This site on a SocA family protein poses a mixed chemical problem. Aromatic and aliphatic side chains, mostly on helices, form a water-avoiding patch, while acidic and basic groups and an exposed loop backbone lie around it. A binder has to cover the patch without leaving those polar groups short of partners.

Target sequence: MAETTANAVADYIICFYHQHGDLIANLKLQKLVYYAQAWYLGLYNKPLFDEEFQAWVSGPVQPELYERFKKYQWNPISEHKHVVLPEHIEEHLQEIIQVYGKYEAYYLERMTQAEEPWIKARAGIPLDQSSNAAISQGDMQRFYQPTSDGEEKEANSAESNSQTEGKDSRKAAVR

Starting minibinder, 64 residues: LWEEAKKNLSKNPDLPKLLPEVKKYATESDVEEIIRRYKKITSPMQIPKLEMYIRWLIKEGKKQ

Structure prediction before any mutation:
């Protein structure tokens, strides 16, 4: 079972912005909620919430969350809902805001469009064509997962040995 | 040590060689300096991903 919901994450982020005297609009909120999920999958190997993102022309969008805030159009979201989340989730969301919140919405959009999860969900679809294709959580997990620790890299010395034989087939095919 | 690792960061793009020192010695107050040095040697679009990794490593090091 997921630890929270996309709505609770969105409410936390909006409140965080409002408490710091800042405002946030729908498009940027979508990207921050996306990165919150994507990094939770990559760093902790489980979803923060179960709601799926879709690969829209404008980057990843959670459609139910989009419908909730579309009434603001491009204007800052003015509603203010209090939400209580476990401390480890709040710390994660604050780091997402710290790292990604400094960028404007259009830059965040371009970043998501340059990353494999969105690109793969759009494969075969013209760049300007609408799509409701789901962005794979497995793809998000793989893309944001820390790639290595020293143990795995020391094993690569043994992998180099296989490189000399992996051409295949060459030998008996190995062997 | 850590001060020397920070000096080498801007000249060496090989993050894996610096990860043990980051995990062992770095704190949240080091993050801005680490990122400032990496901005000199990596593309701007990779910086947020790098910052997330560094912050995660620091938290992992605190568990030890």
């Amino acid at each position: 079972m997921a630890e929270t919901t996309a709505n609770a994450v969105a409410d936390y982020i909006i409140c965080f912005y409002h408490q710091h005297g800042d405002l946030i609009a729908n498009l940027k909120l979508q990207k921050l909620v996306y990165y919150a999920q994507a990094w939770y999958l990559g760093l902790y190997n489980k979803p923060l919430f179960d709601e799926e993102f879709q690969a829209w022309v404008s980057g990843p969008v959670q459609p139910e969350l989009y419908e909730r805030f579309k009434k603001y159009q491009w204007n800052p979201i003015s509603e203010h809902k209090h939400v209580v989340l476990p401390e480890h989730i709040e710390e994660h969301l604050q780091e997402i805001i710290q790292v990604y919140g400094k960028y404007e919405a259009y830059y965040l959009e371009r970043m998501t469009q340059a990353e494999e999860p969105w690109i793969k969900a759009r494969a075969g679809i013209p760049l300007d064509q609408s799509s409701n294709a789901a962005i794979s959580q497995g793809d998000m997990q793989r893309f944001y997962q820390p790639t290595s620790d020293g143990e795995e890299k020391e094993a690569n010395s043994a992998e180099s040995n296989s490189q000399t034989e992996g051409k295949d087939s060459r030998k008996a095919a190995v062997r | 040590l850590w001060e020397e690792a920070k000096k080498n960061l801007s000249k060496n793009p090989d993050l894996p060689k610096l990860l043990p020192e980051v995990k062992k010695y770095a704190t949240e107050s080091d993050v801005e300096e680490i990122i400032r040095r990496y901005k000199k040697i990596t593309s701007p679009m990779q910086i947020p991903k790098l910052e997330m990794y560094i912050r995660w490593l620091i938290k992992e090091g605190k568990k030890q």

All structures and binding effects here are a prediction model's plausible guesses, and none has been measured.

At the start, binder helix 4 supplies the interface. Its M45, P48, M52, Y53 and W56 cover nonpolar target residues including W39, L43, V99, Y100 and M111, while its E51 and K59 pair with target K102 and E95, respectively. Every edit is to the binder, and each mutant is made from and compared with the baseline, the best design so far.

## Mutant 1: K7E

K7E is predicted to be harmless, with no real gain. This helix 1 position has no lasting contact with the target as lysine or glutamate, which probably explains why reversing its charge matters little. Binder W56 picks up a contact with target Y44, but the baseline stays.

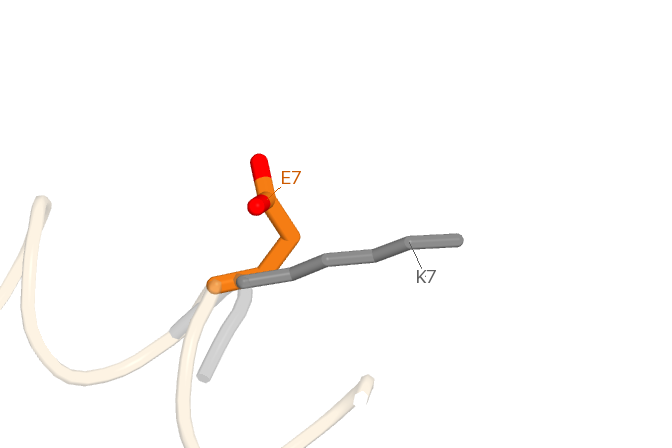
K7E, with the old binder laid onto the new pose, shows the old side chain in gray and the new in orange; target residues, blue in close-ups, are too distant to be drawn. Each close-up shows one of several predicted models, with close polar atoms joined by dashes; only those that persist from model to model count as bonds in the text.

## Mutant 2: K49Q+E51R

Predicted affinity increases with K49Q+E51R, both in helix 4. Q49 keeps the contact with target W39 and the hydrogen bond to the target F143 backbone, and now also rests against that phenylalanine. R51 still lies on target V99 but trades a salt bridge with target K102 for a like-charge approach.

The pose shifts: binder R55 gains a salt bridge with target E95 and binder M45 reaches target Y107, while binder Y53 lets go of target W39 and Y144. The gains may outweigh the losses, though neither edit can be credited alone. This becomes the baseline.

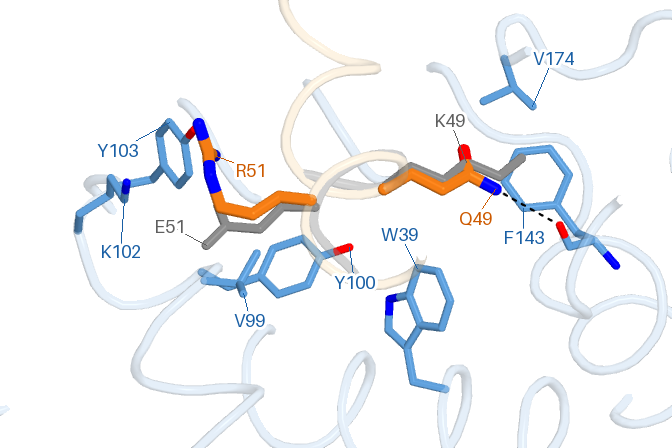
K49Q+E51R among target W39, V99, K102 and F143.

## Mutant 3: L15I+M45Q

Computed binding goes down sharply with L15I+M45Q. Binder loop position 15 stays off the target. In helix 4, M45 lies against target Y107, R110 and M111, and Q45 loses R110 from that set. A polar amide probably suits this surface less than a thioether does, although L15I may share the blame. New polar contacts in the shifted pose do not compensate, and both edits are dropped.

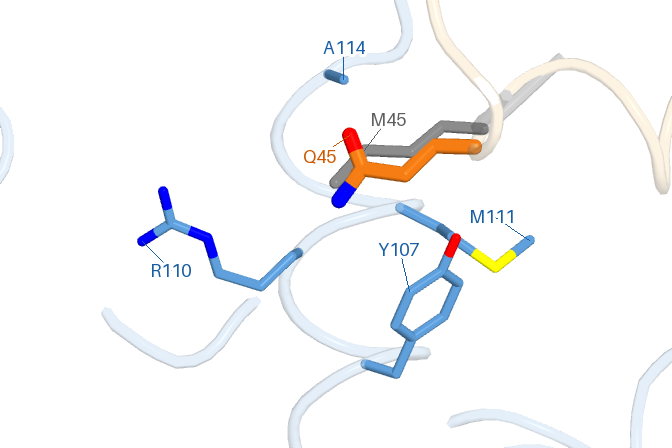
M45Q beside target Y107, R110 and M111.

## Mutant 4: Q46V+L50Y

Q46V+L50Y scores about level with the baseline and is not kept. Neither original helix 4 residue holds a target contact. In a shifted pose, V46 only grazes target E154, and Y50 brushes target K153 and E154, so the new side chains seem to find little to bury against.

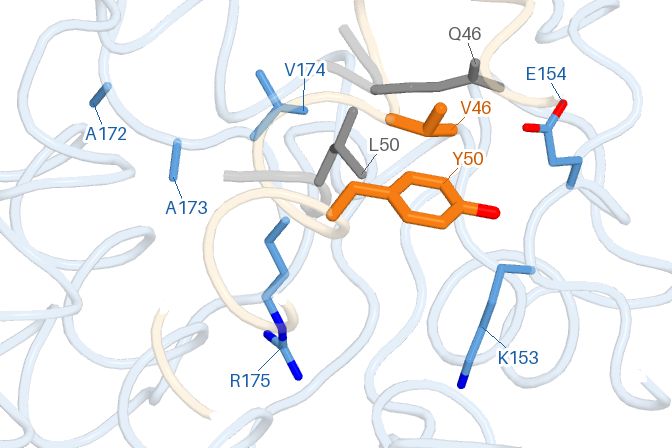
Q46V+L50Y near target K153, E154 and A172 to R175.

## Mutant 5: L15I+R55H

L15I+R55H is predicted to bind far more weakly, so the baseline stands. I15 again sits away from the target. In helix 4, H55 touches target E95 but loses arginine's salt bridge, as expected of a shorter, mostly neutral side chain. The pose moves, and binder Q49 loses its hold on target F143. The missing charge pair is a plausible cause, but L15I is never tested alone.

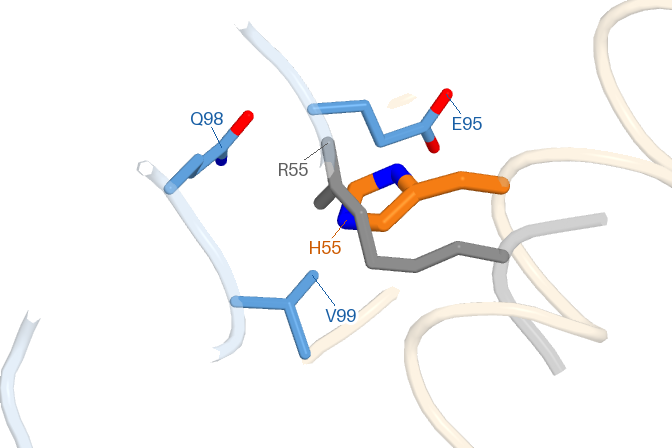
R55H beside target E95, Q98 and V99.

## Mutant 6: Q49Y

Q49Y is predicted to be very harmful and is discarded. Tyrosine keeps glutamine's contacts with target W39 and F143, including the backbone hydrogen bond, and adds target Y144. Binder R55 also gains a hydrogen bond to target Q98. These contacts do not explain the drop, though the shifted pose may mean the ring is hard to accommodate.

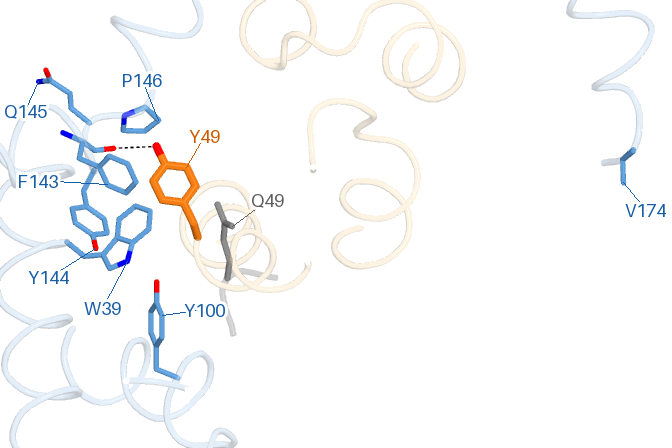
Q49Y among target W39, Y100, F143 and Y144.

## Mutant 7: D30E+Q49K

With D30E+Q49K, computed binding goes up. Position 30, in binder helix 3, stays clear of the target, and the restored K49 makes the same contacts as Q49. The differences appear elsewhere as the pose adjusts: binder D14 pairs with target K102 and binder R36 with target D149, although binder E33 also nears that aspartate. These outlying salt bridges may account for the gain. Both edits enter the baseline, their separate shares unknown.

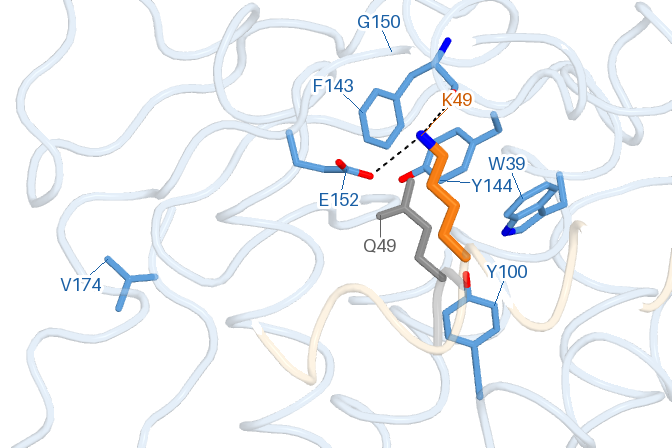
Q49K among target W39, Y100, F143 and Y144.

## Mutant 8: R36F+P48Q

Predicted affinity decreases steeply for R36F+P48Q, and the mutant cannot be placed reliably on the target. In the baseline, which stays, R36 in helix 3 pairs with target D149, and P48 in helix 4 nestles among target Y100, Y103 and M111. Removing the charge or putting a longer polar group in that nonpolar niche could each be responsible.

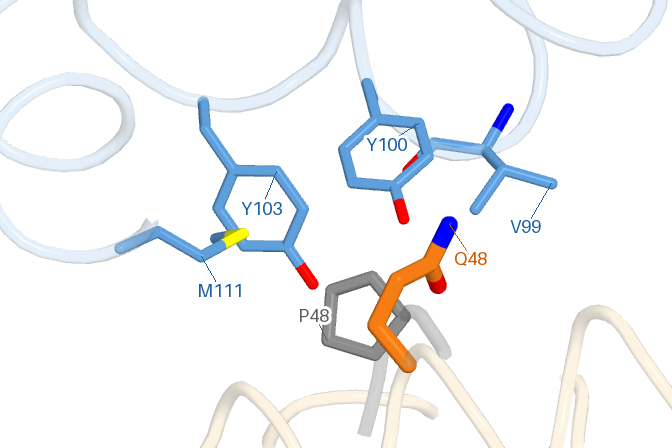
P48Q, laid onto the earlier design's pose, with target V99, Y100, Y103 and M111.

## Mutant 9: K40I+R55I

K40I+R55I scores below the baseline and is set aside. In helix 3, I40 gives up lysine's faint contact with target D149, and the neighbouring salt bridge from binder R36 goes too. I55 still touches target E95 but cannot pair with its charge. Both acidic spots lose a positive partner, a likely reason for the decline.

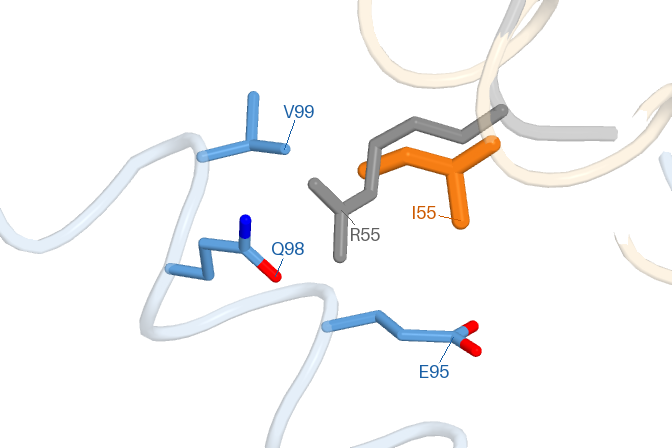
R55I beside target E95, Q98 and V99.

## Mutant 10: R51E

R51E leaves predicted affinity essentially unchanged. Glutamate keeps the contact with target V99 and restores the salt bridge with target K102, but binder R55 loses its own with target E95. The two effects may cancel. R51 remains in the baseline.

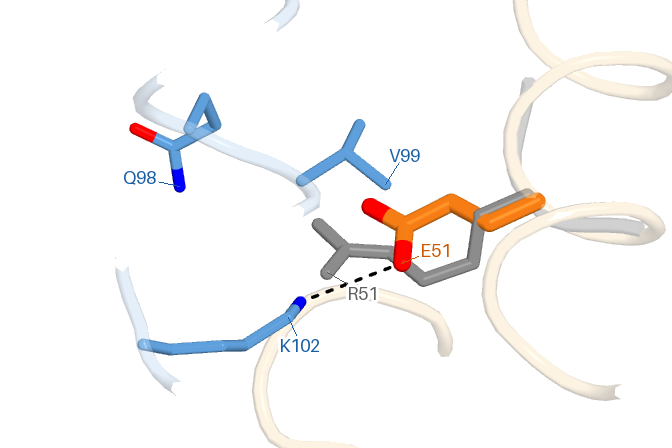
R51E beside target Q98, V99 and K102.

## Mutant 11: A5L

A5L is predicted to be helpful and joins the baseline. Neither side chain at this helix 1 position engages the target, and the only new contact is packing between binder D14 and target K102. Leucine may steady the binder's own fold, but the interface offers little explanation.

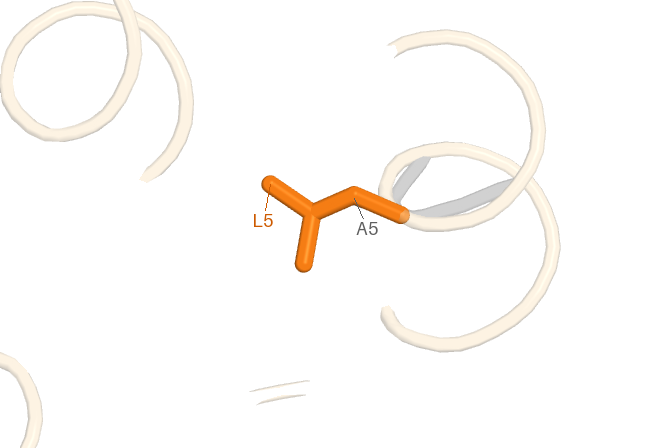
A5L, with no target residue near enough to be drawn.

## Mutant 12: E33V+R55V

E33V+R55V is predicted to bind more weakly, and neither edit is kept. V33 removes a negative charge in helix 3 from beside target D149, which might be expected to help. However, V55 merely touches target E95, losing arginine's salt bridge there and its hydrogen bond to target Q98. That loss probably dominates, in keeping with the earlier replacements of R55.

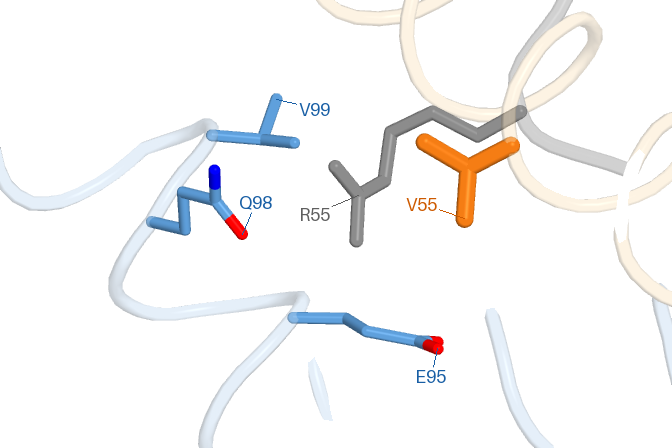
R55V beside target E95, Q98 and V99.

## Mutant 13: T42S+P48F

T42S+P48F scores far below the baseline and is rejected. No trustworthy pose emerges, so only the old contacts can guide an explanation. T42 lies in a binder loop off the interface, whereas P48 fits against target Y100, Y103 and M111. Phenylalanine is the likelier culprit, being nonpolar but perhaps too large for the space.

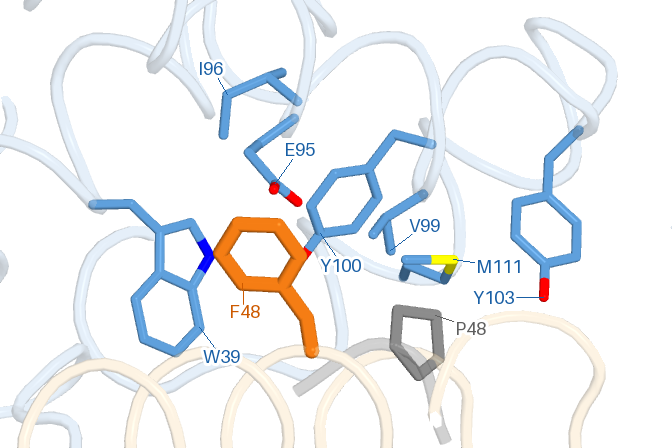
P48F among target W39, V99, Y100, Y103 and M111.

## Mutant 14: K59F

Computed binding goes down a long way with K59F alone, and the pose becomes uncertain. Lysine at this helix 4 position forms a salt bridge with target E95, which a phenyl ring cannot replace. This suggests that the glutamate needs its second positive partner even with binder R55 present. The baseline keeps K59.

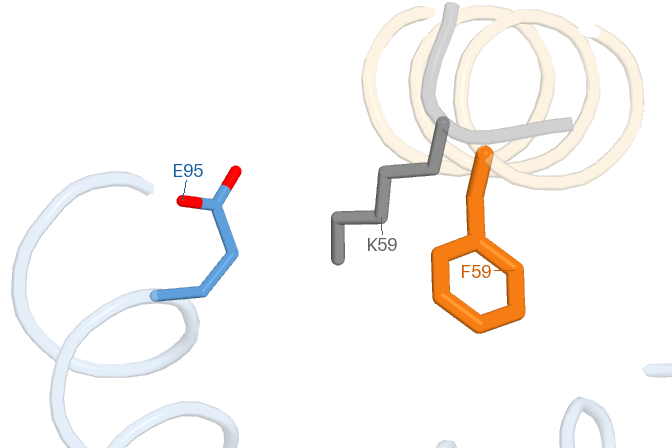
K59F beside target E95.

## Mutant 15: K49E+R55Q

K49E+R55Q is predicted to be severely harmful and is dropped. The binder adopts a different pose. E49 leaves target W39 and F143 for a salt bridge with target K102 and a hydrogen bond to target Y103, while Q55 leaves target E95 and Q98 and only skims target A114. Losing two positive charges from helix 4 may remove what favors the baseline's orientation.

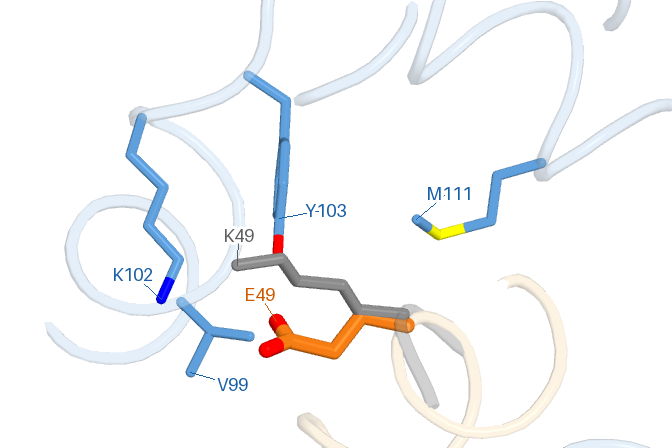
K49E, with the old binder laid onto the new pose, near target V99, K102, Y103 and M111.

## Mutant 16: R36Y+P48N

Predicted affinity decreases greatly with R36Y+P48N, and the baseline holds. The mutant has no dependable pose. Tyrosine cannot reproduce the salt bridge to target D149, and asparagine, though small, brings a polar amide where proline meets target Y100, Y103 and M111. Either edit could be at fault.

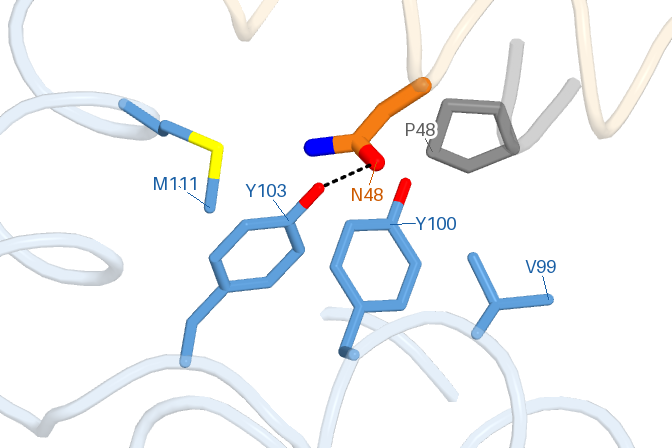
P48N among target V99, Y100, Y103 and M111.

## The final design

The best design overall is mutant 11: LWEELKKNLSKNPDLPKLLPEVKKYATESEVEEIIRRYKKITSPMQIPKLRMYIRWLIKEGKKQ

It differs from the start by A5L+D30E+E51R and is predicted to bind far more tightly, with a confidently modelled interface. Of these three positions, only 51 touches the target, and reverting it makes little difference in mutant 10. The gain therefore seems largely indirect, arising from how the binder sits.

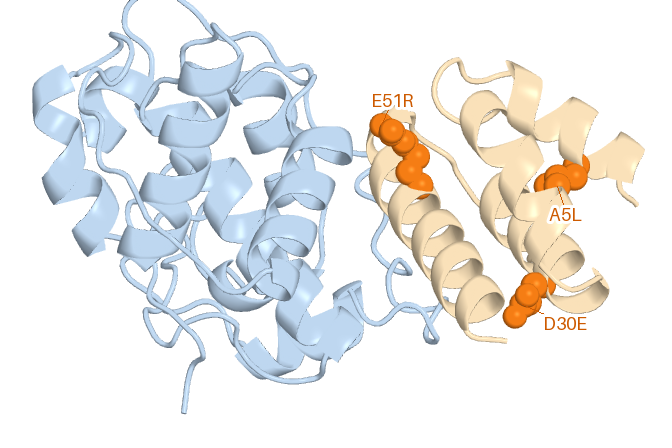
The final complex, with the target pale blue, the binder pale orange and side chains that differ from the start as orange spheres.

## What the target wants

The predictions favor a helix with a closely fitting nonpolar face. Binder P48 offers a compact ring to target Y100, Y103 and M111, and binder M45 a flexible nonpolar chain to target Y107, R110 and M111. Binder M52, Y53 and W56 extend the face over target W39, V99, L43 and P146, though no edit tests them. Binder position 49 suits a slender lysine or glutamine beside target W39 and F143, and position 51 accepts either charge.

Around this face, the predictions favor long, positive side chains: binder R55 and K59 for target E95, and binder R36, R37 and K40 for target D149. Binder D14 supplies a negative partner for target K102.

The predictions argue against aromatic rings at binder positions 49 and 59, each shown by a single edit. Paired edits also caution, less directly, against polar or bulky replacements for P48, glutamine at 45, an acid at 49, and loss of the positive charge at 36 or 55.